# Editing a nanobody against a small peptidoglycan-associated lipoprotein

The nanobody covered a largely helical surface of the small peptidoglycan-associated lipoprotein from Bacillaceae, where tyrosines and aliphatic side chains lay among acidic residues and a few lysines. All structures and binding outcomes described here were computed rather than measured.

Target sequence: MKGLPLLFIASLLFITSSCNHVDSKKDLNIDQNIKQLIFFTDDQAYEQEVSYYDAIIELKKDFPIDIKNMKIITAKNARKYYDQFDIDRCPAILLVYNDQILVKVKGEATKEQIVAPINSALEKK

Starting nanobody: QLQLVESGGGLVQAGGSMRLSCAASRNVRDWLVGWHRQAPGKQRELVAKIFDDITVYADSVKGRFTISRDNTKNTVYLQMNSLKVEDTAVYYCAAAGSDTGYLYWGQGTQVTVSS

Here is the predicted structure of the unmutated complex.
Amino acid sequence: MKGLPLLFIASLLFITSSCNHVDSKKDLNIDQNIKQLIFFTDDQAYEQEVSYYDAIIELKKDFPIDIKNMKIITAKNARKYYDQFDIDRCPAILLVYNDQILVKVKGEATKEQIVAPINSALEKK
Amino acid sequence: QLQLVESGGGLVQAGGSMRLSCAASRNVRDWLVGWHRQAPGKQRELVAKIFDDITVYADSVKGRFTISRDNTKNTVYLQMNSLKVEDTAVYYCAAAGSDTGYLYWGQGTQVTVSS
């Protein structure tokens, strides 16, 4: 009888970790039939983030619609999507399609390291 | 080698408006430029940032604040409307360009919103 409260506490901690997925559909309206760019910004690491903006501007030349439709998520809002998109830091940029991650770049990266895989994945059907 | 100078801060009543300016010592049209703020006893937080035509806002200011730039004057603006007491802070301009790899900060301007 005395051990039930401890099991309850452990279950509560596990349940709170699972609750992070409940609101993702409401906050992100992802059409599963298109390739969706998602950019997770960093609130403070501008020097890491500049290459991401340079990459987005370059990609816009060949993929203006995909860039126009890109979803931008601030660092404060990003944590609730970490489990869903398997990321652990910002900045990050993802290309997702049909619930699969086609491209994921996170943290410190060059413009070319961002552009090349996204360009390749967007050219393919 | 980039200098950033903020201006336009001061005292304003709640519900009022104010425009901050961040003057850069050189052309920053291809730079990521933003505004941050730090209230007493709090960590510095993002307010807004701009790169080309891409803007990002903190949720707490979205719909009330607007970041813009005038490249002919090497200046980035923060238009603040519907000000609240919780907007009281020192506001800092920050900028980074791909050619430097460094983040530059201004010295800040105080904004005080009175009830």
């Amino acid at each position: 009888m005395k051990g039930l409260p401890l099991l309850f506490i452990a279950s509560l901690l596990f349940i709170t970790s699972s609750c992070n997925h409940v609101d993702s559909k409401k906050d992100l309206n992802i059409d599963q039939n298109i390739k969706q760019l998602i950019f997770f910004t960093d609130d403070q690491a501008y020097e890491q983030e500049v290459s991401y903006y340079d990459a987005i501007i370059e990609l816009k030349k060949d993929f203006p619609i995909d860039i126009k439709n890109m979803k931008i998520i601030t660092a404060k809002n990003a944590r609730k999507y970490y489990d869903q998109f398997d990321i652990d830091r910002c900045p990050a940029i993802l290309l997702v399609y049909n619930d699969q991650i086609l491209v994921k770049v996170k943290g410190e990266a060059t413009k070319e390291q961002i552009v090349a895989p996204i360009n390749s994945a967007l050219e393919k059907k | 080698q980039l200098q950033l100078v903020e201006s336009g801060g001061g005292l304003v009543q709640a519900g009022g408006s104010m425009r901050l300016s961040c003057a850069a010592s050189r052309n920053v049209r291809d730079w990521l430029v933003g505004w941050h703020r730090q209230a007493p006893g709090k960590q510095r937080e993002l307010v807004a940032k701009i790169f080309d035509d891409i803007t990002v806002y903190a949720d707490s200011v979205k719909g009330r604040f607007t970041i813009s730039r005038d490249n002919t004057k090497n200046t980035v603006y923060l238009q603040m409307n519907s000000l609240k007491v919780e907007d009281t802070a020192v506001y800092y301009c920050a900028a980074a360009g791909s050619d430097t790899g460094y983040l530059y900060w201004g010295q800040g301007t105080q904004v005080t919103v009175s009830s």

Numbering runs sequentially along each chain, and residues belong to the binder unless marked as the target's. Initially, L32 in CDR1, framework H36, K49 in CDR2, and A94, A96 and L103 in CDR3 surrounded target Y46. CDR2 also covered target Y53 and I57. Each variant was built from, and compared with, the incumbent, the best design so far.

## 1. F51→L/G97→S

F51→L/G97→S left predicted binding about the same. Leucine at CDR2 position 51 met target Y53 and I57 as phenylalanine had, suggesting that the ring was dispensable. Position 97 in CDR3 still only grazed target V50. The starting design remained the incumbent.

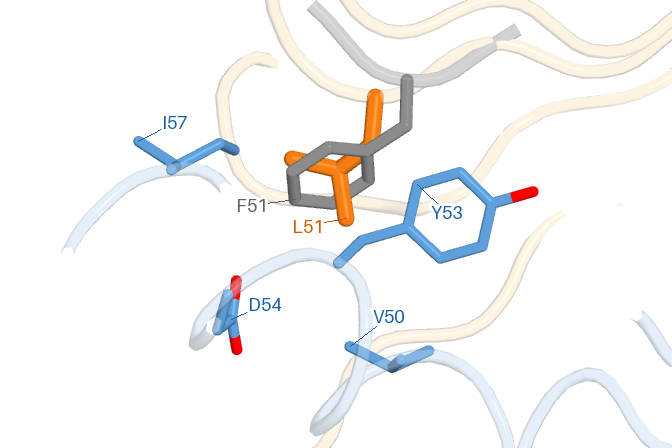
F51→L near target Y53 and I57, with the old side chain gray, the new one orange and target residues blue. Dashes in these pictures mark polar contacts in a single prediction; the text goes by what most predictions agree on, which may be fewer bonds.

## 2. G97→S/S98→I

G97→S/S98→I came out far ahead in the prediction and became the incumbent. In CDR3, position 98 traded a hydrogen bond to target D54 for packing against it, while V56 gained contact with target T41. Because S97 had brought no evident benefit earlier, isoleucine's larger surface was the likelier cause, though it was not tested alone.

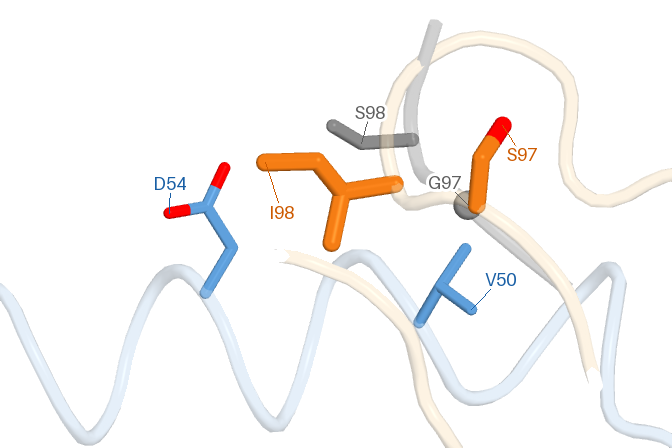
S98→I/G97→S beside target V50 and D54.

## 3. I54→V/A94→H/S97→T/G101→V

The calculation strongly disfavored I54→V/A94→H/S97→T/G101→V. I54 had rested against target Y53, I56 and I57, whereas the three CDR3 positions had made only glancing contact. No reliable pose emerged, so the cause remained unclear.

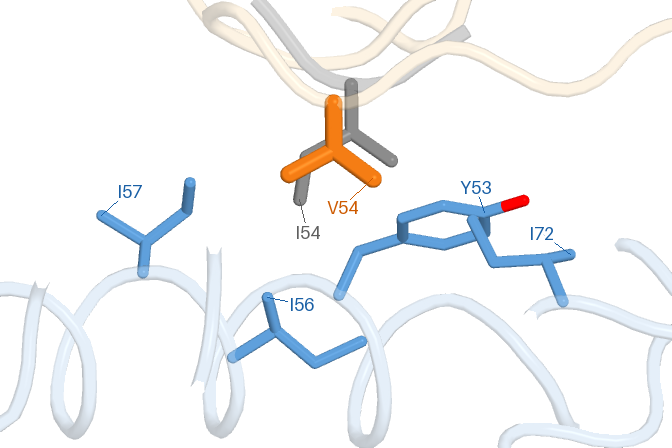
I54→V near target Y53, I56, I57 and I72.

## 4. V33→W/G34→M/F51→H/D53→W

Predicted binding was far weaker with V33→W/G34→M/F51→H/D53→W. The edits removed the acid that paired with target K60, made position 51 more polar and enlarged two CDR1 residues beside target Y46. Crowding was plausible, but the complex could not be modelled confidently.

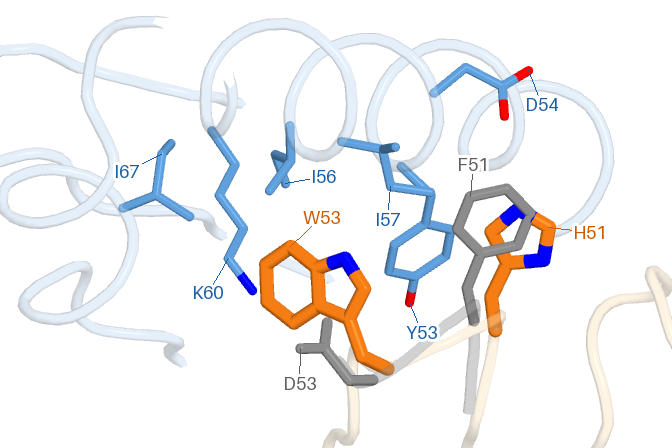
D53→W/F51→H near target Y53, I57 and K60.

## 5. I54→Y/V56→L/G101→R/L103→I

I54→Y/V56→L/G101→R/L103→I underperformed badly in silico. Position 54 left target Y53, I56 and I57 and hydrogen-bonded to the backbone of target I67 and K68. Position 56 also lost target Y53, while R101 made only slight contact and I103 kept target Y46. The new hydrogen bonds may have been poor compensation for the lost hydrophobic cover.

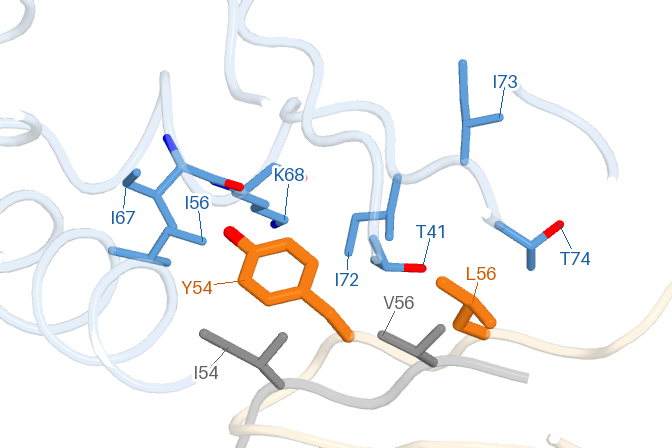
I54→Y/V56→L near target T41, I67, K68 and I72.

## 6. F51→L/G101→K

F51→L/G101→K was expected to reduce affinity greatly. L51 retained target Y53 and I57, but K101 formed a salt bridge with target E108, and framework E45 lost its bridge to target K76. Reaching outside the original patch may have shifted the binder unfavorably.

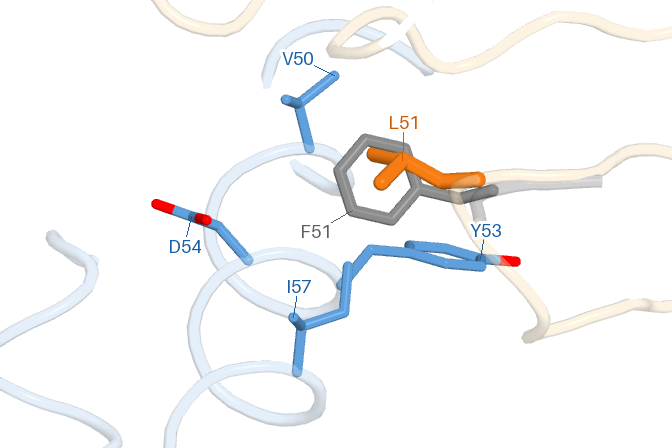
F51→L beside target Y53 and I57.

## 7. L32→F/Y57→F

L32→F/Y57→F fell far behind in the prediction. Position 32 kept target V50 and Y53 but lost target Y46, and I54 lost target Y53. Position 57 in CDR2 merely brushed target T74 either way, so a poor fit of the ring at 32 seemed the likelier cause.

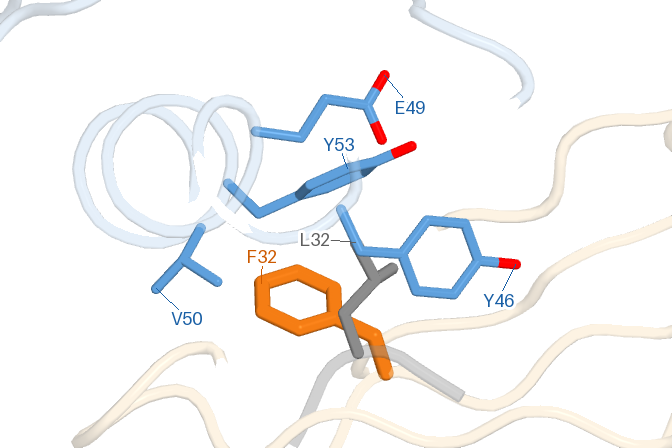
L32→F among target Y46, E49, V50 and Y53.

## 8. T55→I/A94→G

T55→I/A94→G came out roughly level in the calculation and was not kept. Before and after, CDR2 position 55 only skimmed target I72, as position 94 did target Y46. Such marginal contacts probably offered little to gain or lose.

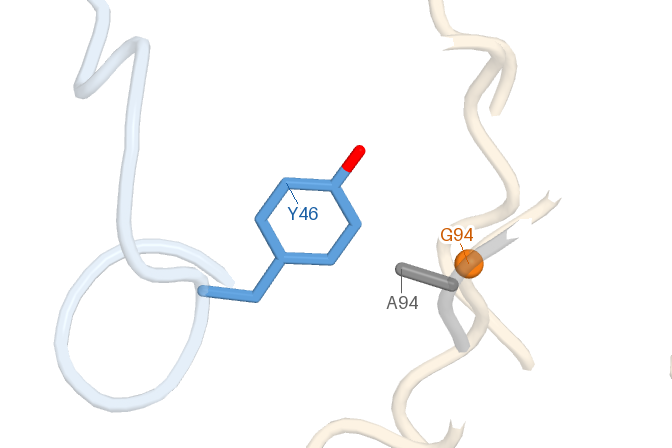
A94→G beside target Y46.

## 9. D52→G/D99→Y/G101→K/Y102→K

Predicted binding was stronger with D52→G/D99→Y/G101→K/Y102→K, which became the incumbent. This time K101 lay along target E47 and V50 and hydrogen-bonded to target S51. Position 52 gave up target I57, and positions 99 and 102 made no lasting contact.

Removing two acids and adding two lysines may have suited this acidic surface, although no single edit could be credited. The contrast with variant 6 suggested that the value of K101 depended on its surroundings.

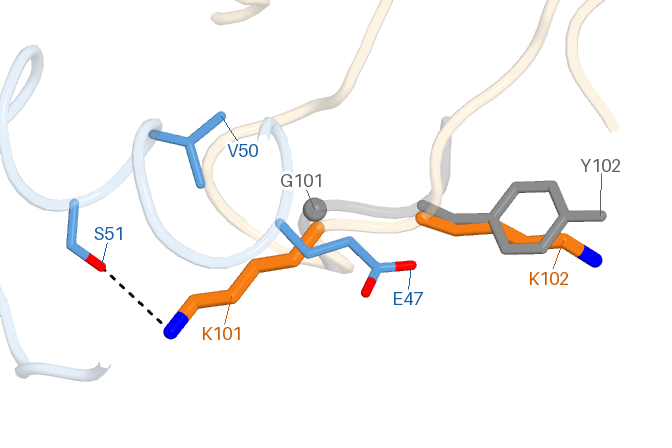
G101→K/Y102→K with target E47, V50 and S51.

## 10. L32→D/K101→Y

L32→D/K101→Y was heavily disfavored by the calculation. Leucine had touched target Y46, E49, V50 and Y53, and aspartate kept only the last. Y101 gained a hydrogen bond to target D54, but K49 left target D42 and Y46. A carboxylate probably fitted poorly in a greasy site bordered by an acid.

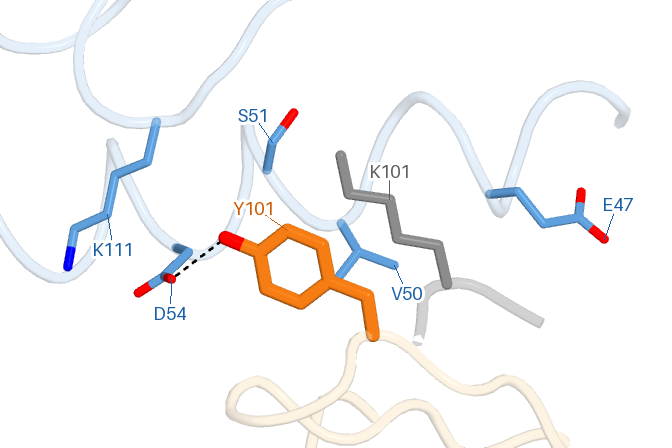
K101→Y near target V50, S51 and D54.

## 11. F51→L/L103→A

F51→L/L103→A made little difference to predicted binding, and the incumbent stayed. L51 held target Y53 and I57, while A103 still reached target Y46. W105 now met that tyrosine too, perhaps offsetting losses such as the hydrogen bond from K101 to target S51.

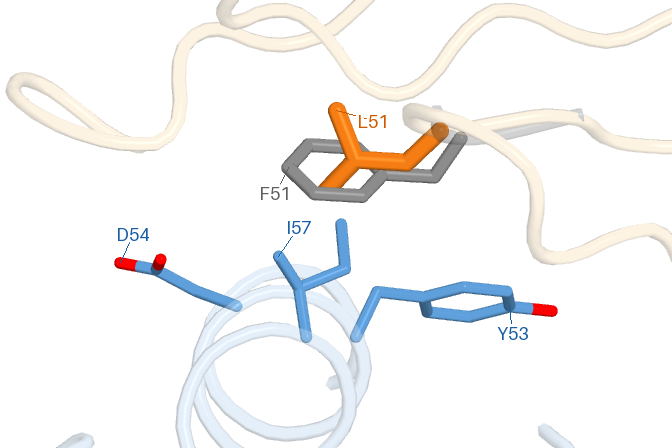
F51→L with target Y53, D54 and I57.

## 12. L32→N/S97→A

With L32→N/S97→A, predicted binding was much weaker. N32 hydrogen-bonded to target Y53 but lost leucine's other partners, and K49 again left target D42 and Y46. A97 remained peripheral. Even an uncharged polar residue thus appeared unable to replace L32.

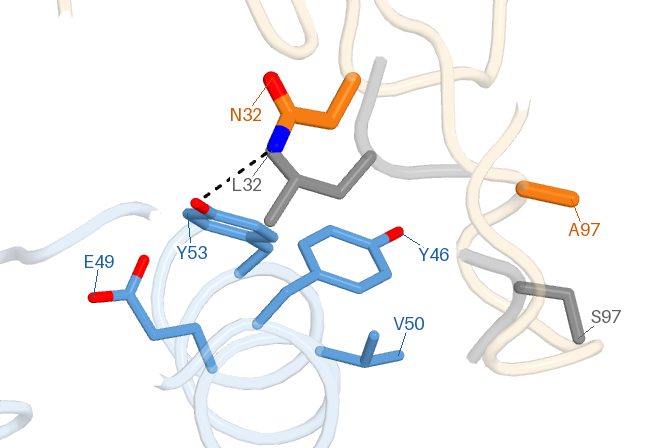
L32→N/S97→A near target Y46, V50 and Y53.

## 13. D53→E/A94→W

D53→E/A94→W came out far behind in the prediction. E53 preserved the salt bridge to target K60, and W94 still touched target Y46. However, L32, F51 and I54 each lost a partner, suggesting that the bulky indole or the longer acid had displaced the interface.

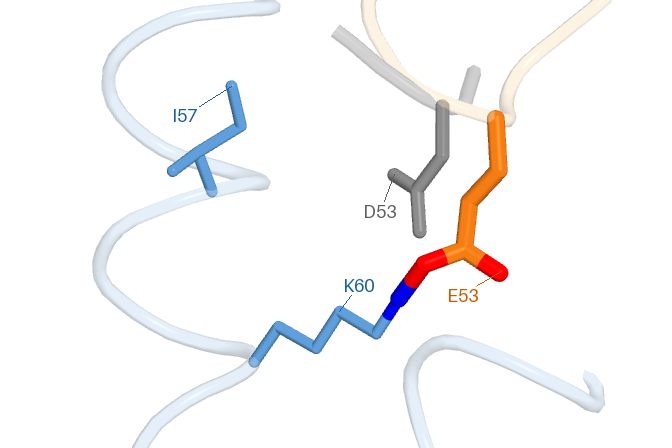
D53→E beside target I57 and K60.

## 14. K49→D/F51→Y/I54→W/A95→I

K49→D/F51→Y/I54→W/A95→I greatly underperformed in silico. K49 had hydrogen-bonded to the backbone of target D42, leaned on target Y46 and paired with target E49. Reversing its charge could have caused repulsion, but with three other residues enlarged and no trustworthy pose, that remained conjecture.

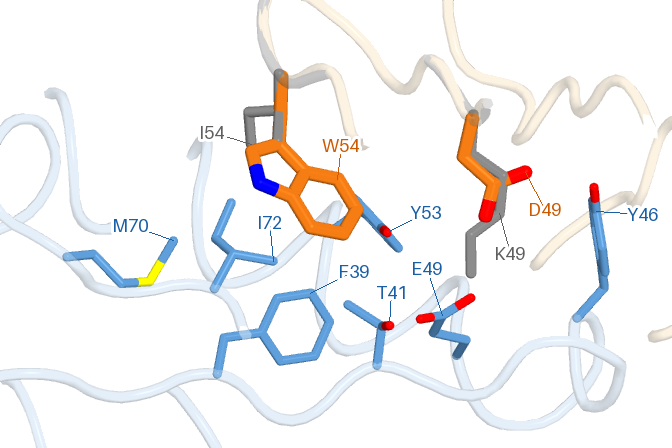
I54→W/K49→D, laid onto the earlier design's pose, near target Y46, E49, Y53 and I72.

## 15. G34→W/I98→E

A large drop in affinity was predicted for G34→W/I98→E. Glutamate replaced isoleucine's packing with a like charge close to target D54. W34 pressed against target Y46, which A94 no longer held. Repulsion and crowding may both have contributed.

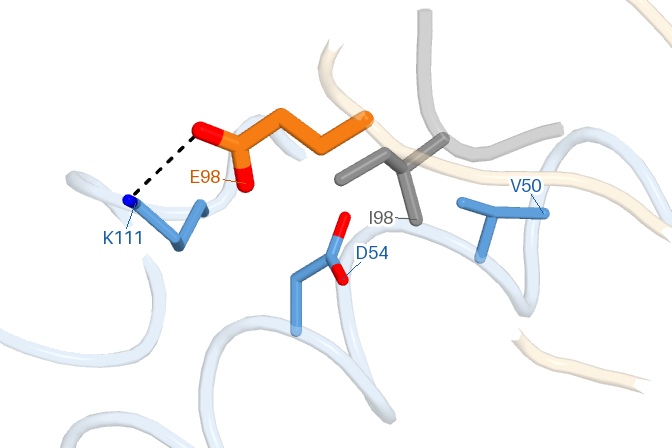
I98→E near target V50 and D54.

## 16. L32→F/S97→K

L32→F/S97→K was strongly disfavored in the prediction. F32 kept target Y46 this time but lost target E49, and K97 scarcely reached target V50. F51, I54 and K101 also lost contacts, again consistent with a ring at 32 disturbing the fit.

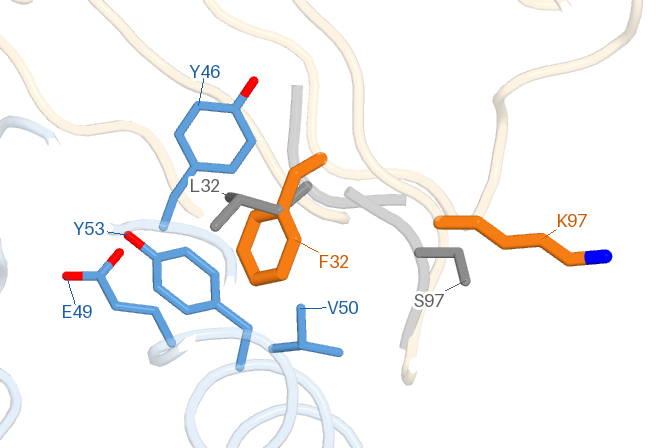
L32→F/S97→K with target Y46, E49, V50 and Y53.

## 17. F51→L/G52→A/I54→L/I98→V

F51→L/G52→A/I54→L/I98→V roughly matched the incumbent in silico and was not carried forward. L51 and L54 both touched target Y53, and A52 picked up target I57 as L54 released it. V98 only grazed target V50 and D54. Together, these modest nonpolar swaps seemed to preserve enough coverage.

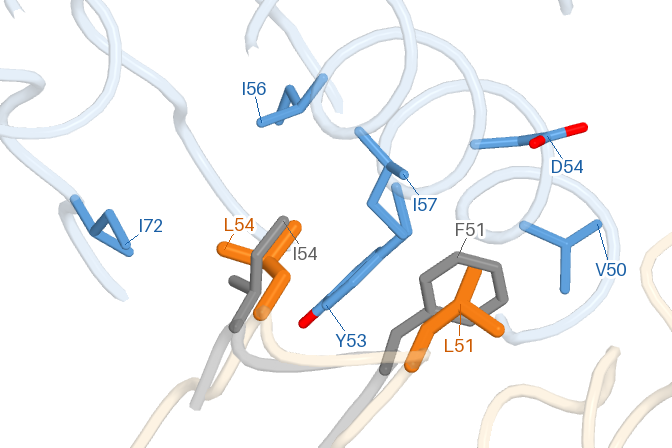
I54→L/F51→L near target Y53, I56 and I57.

## 18. L32→G/V33→L/G34→M/F51→M

Predicted binding weakened sharply with L32→G/V33→L/G34→M/F51→M. G32 and L33 made no stable contact, K49 lost target Y46, and I54 lost target Y53 and I57. M34 met target Y46 and M51 reached target I56, but apparently neither made up for those losses.

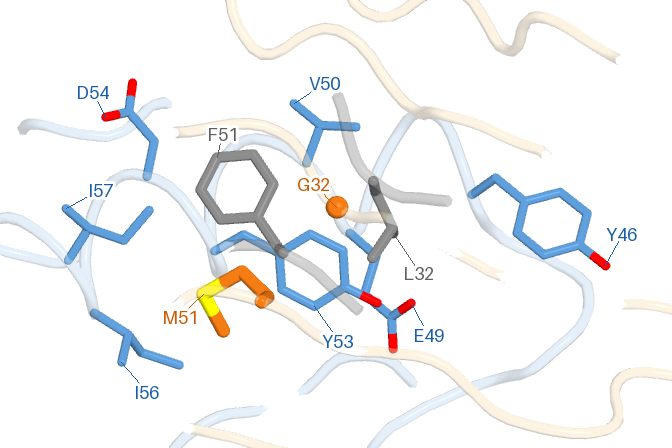
F51→M/L32→G near target Y46, V50, Y53 and I57.

## 19. A94→D/S97→L

A94→D/S97→L was expected to reduce affinity substantially. D94 hydrogen-bonded to target Y46, while H36 lost its own bond to that residue, and L97 found no steady partner. Burying a carboxylate merely to exchange hydrogen bonds was probably costly.

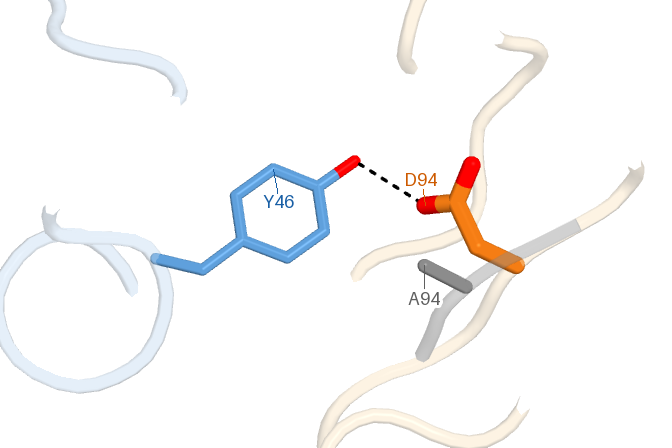
A94→D beside target Y46.

## The resulting design

Variant 9 was the best overall, with far stronger predicted binding than the start and a confidently modelled interface. It carried G97→S/S98→I from variant 2, plus D52→G/D99→Y/G101→K/Y102→K.

Final sequence: QLQLVESGGGLVQAGGSMRLSCAASRNVRDWLVGWHRQAPGKQRELVAKIFGDITVYADSVKGRFTISRDNTKNTVYLQMNSLKVEDTAVYYCAAASIYTKKLYWGQGTQVTVSS

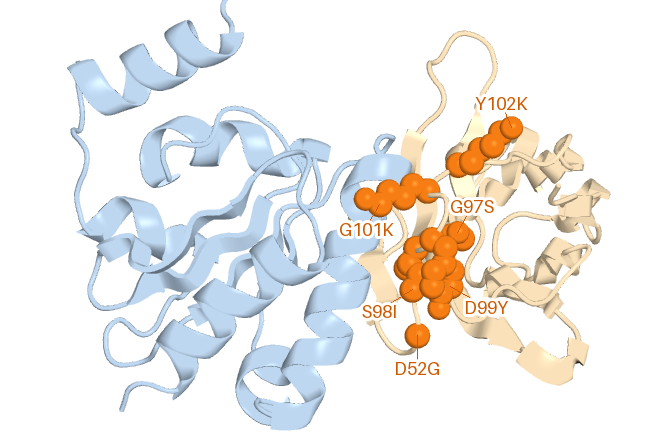
The final complex, with the target pale blue, the binder pale orange and side chains changed from the start as orange spheres.

## What this target wants from a binder

The predictions favored leucine at 32, spanning target Y46, E49, V50 and Y53, with H36, K49 and small residues at 34 and 94 around target Y46. They also favored moderately sized nonpolar side chains at 51, 54 and 56 over target Y53 and its neighbors, and at 98 beside target D54.

Around this core, the favored designs matched charges: K49 with target E49, D53 with target K60, and E45 with target K76. K101 near target E47 was favored only alongside other edits that made the binder more positive.

The calculations argued against replacing L32, adding bulk at 34 or 94, and placing acids at 49, 94 or 98, although each warning rested on variants with several edits. A new hydrogen bond or salt bridge was no guarantee of stronger predicted binding when established contacts were lost.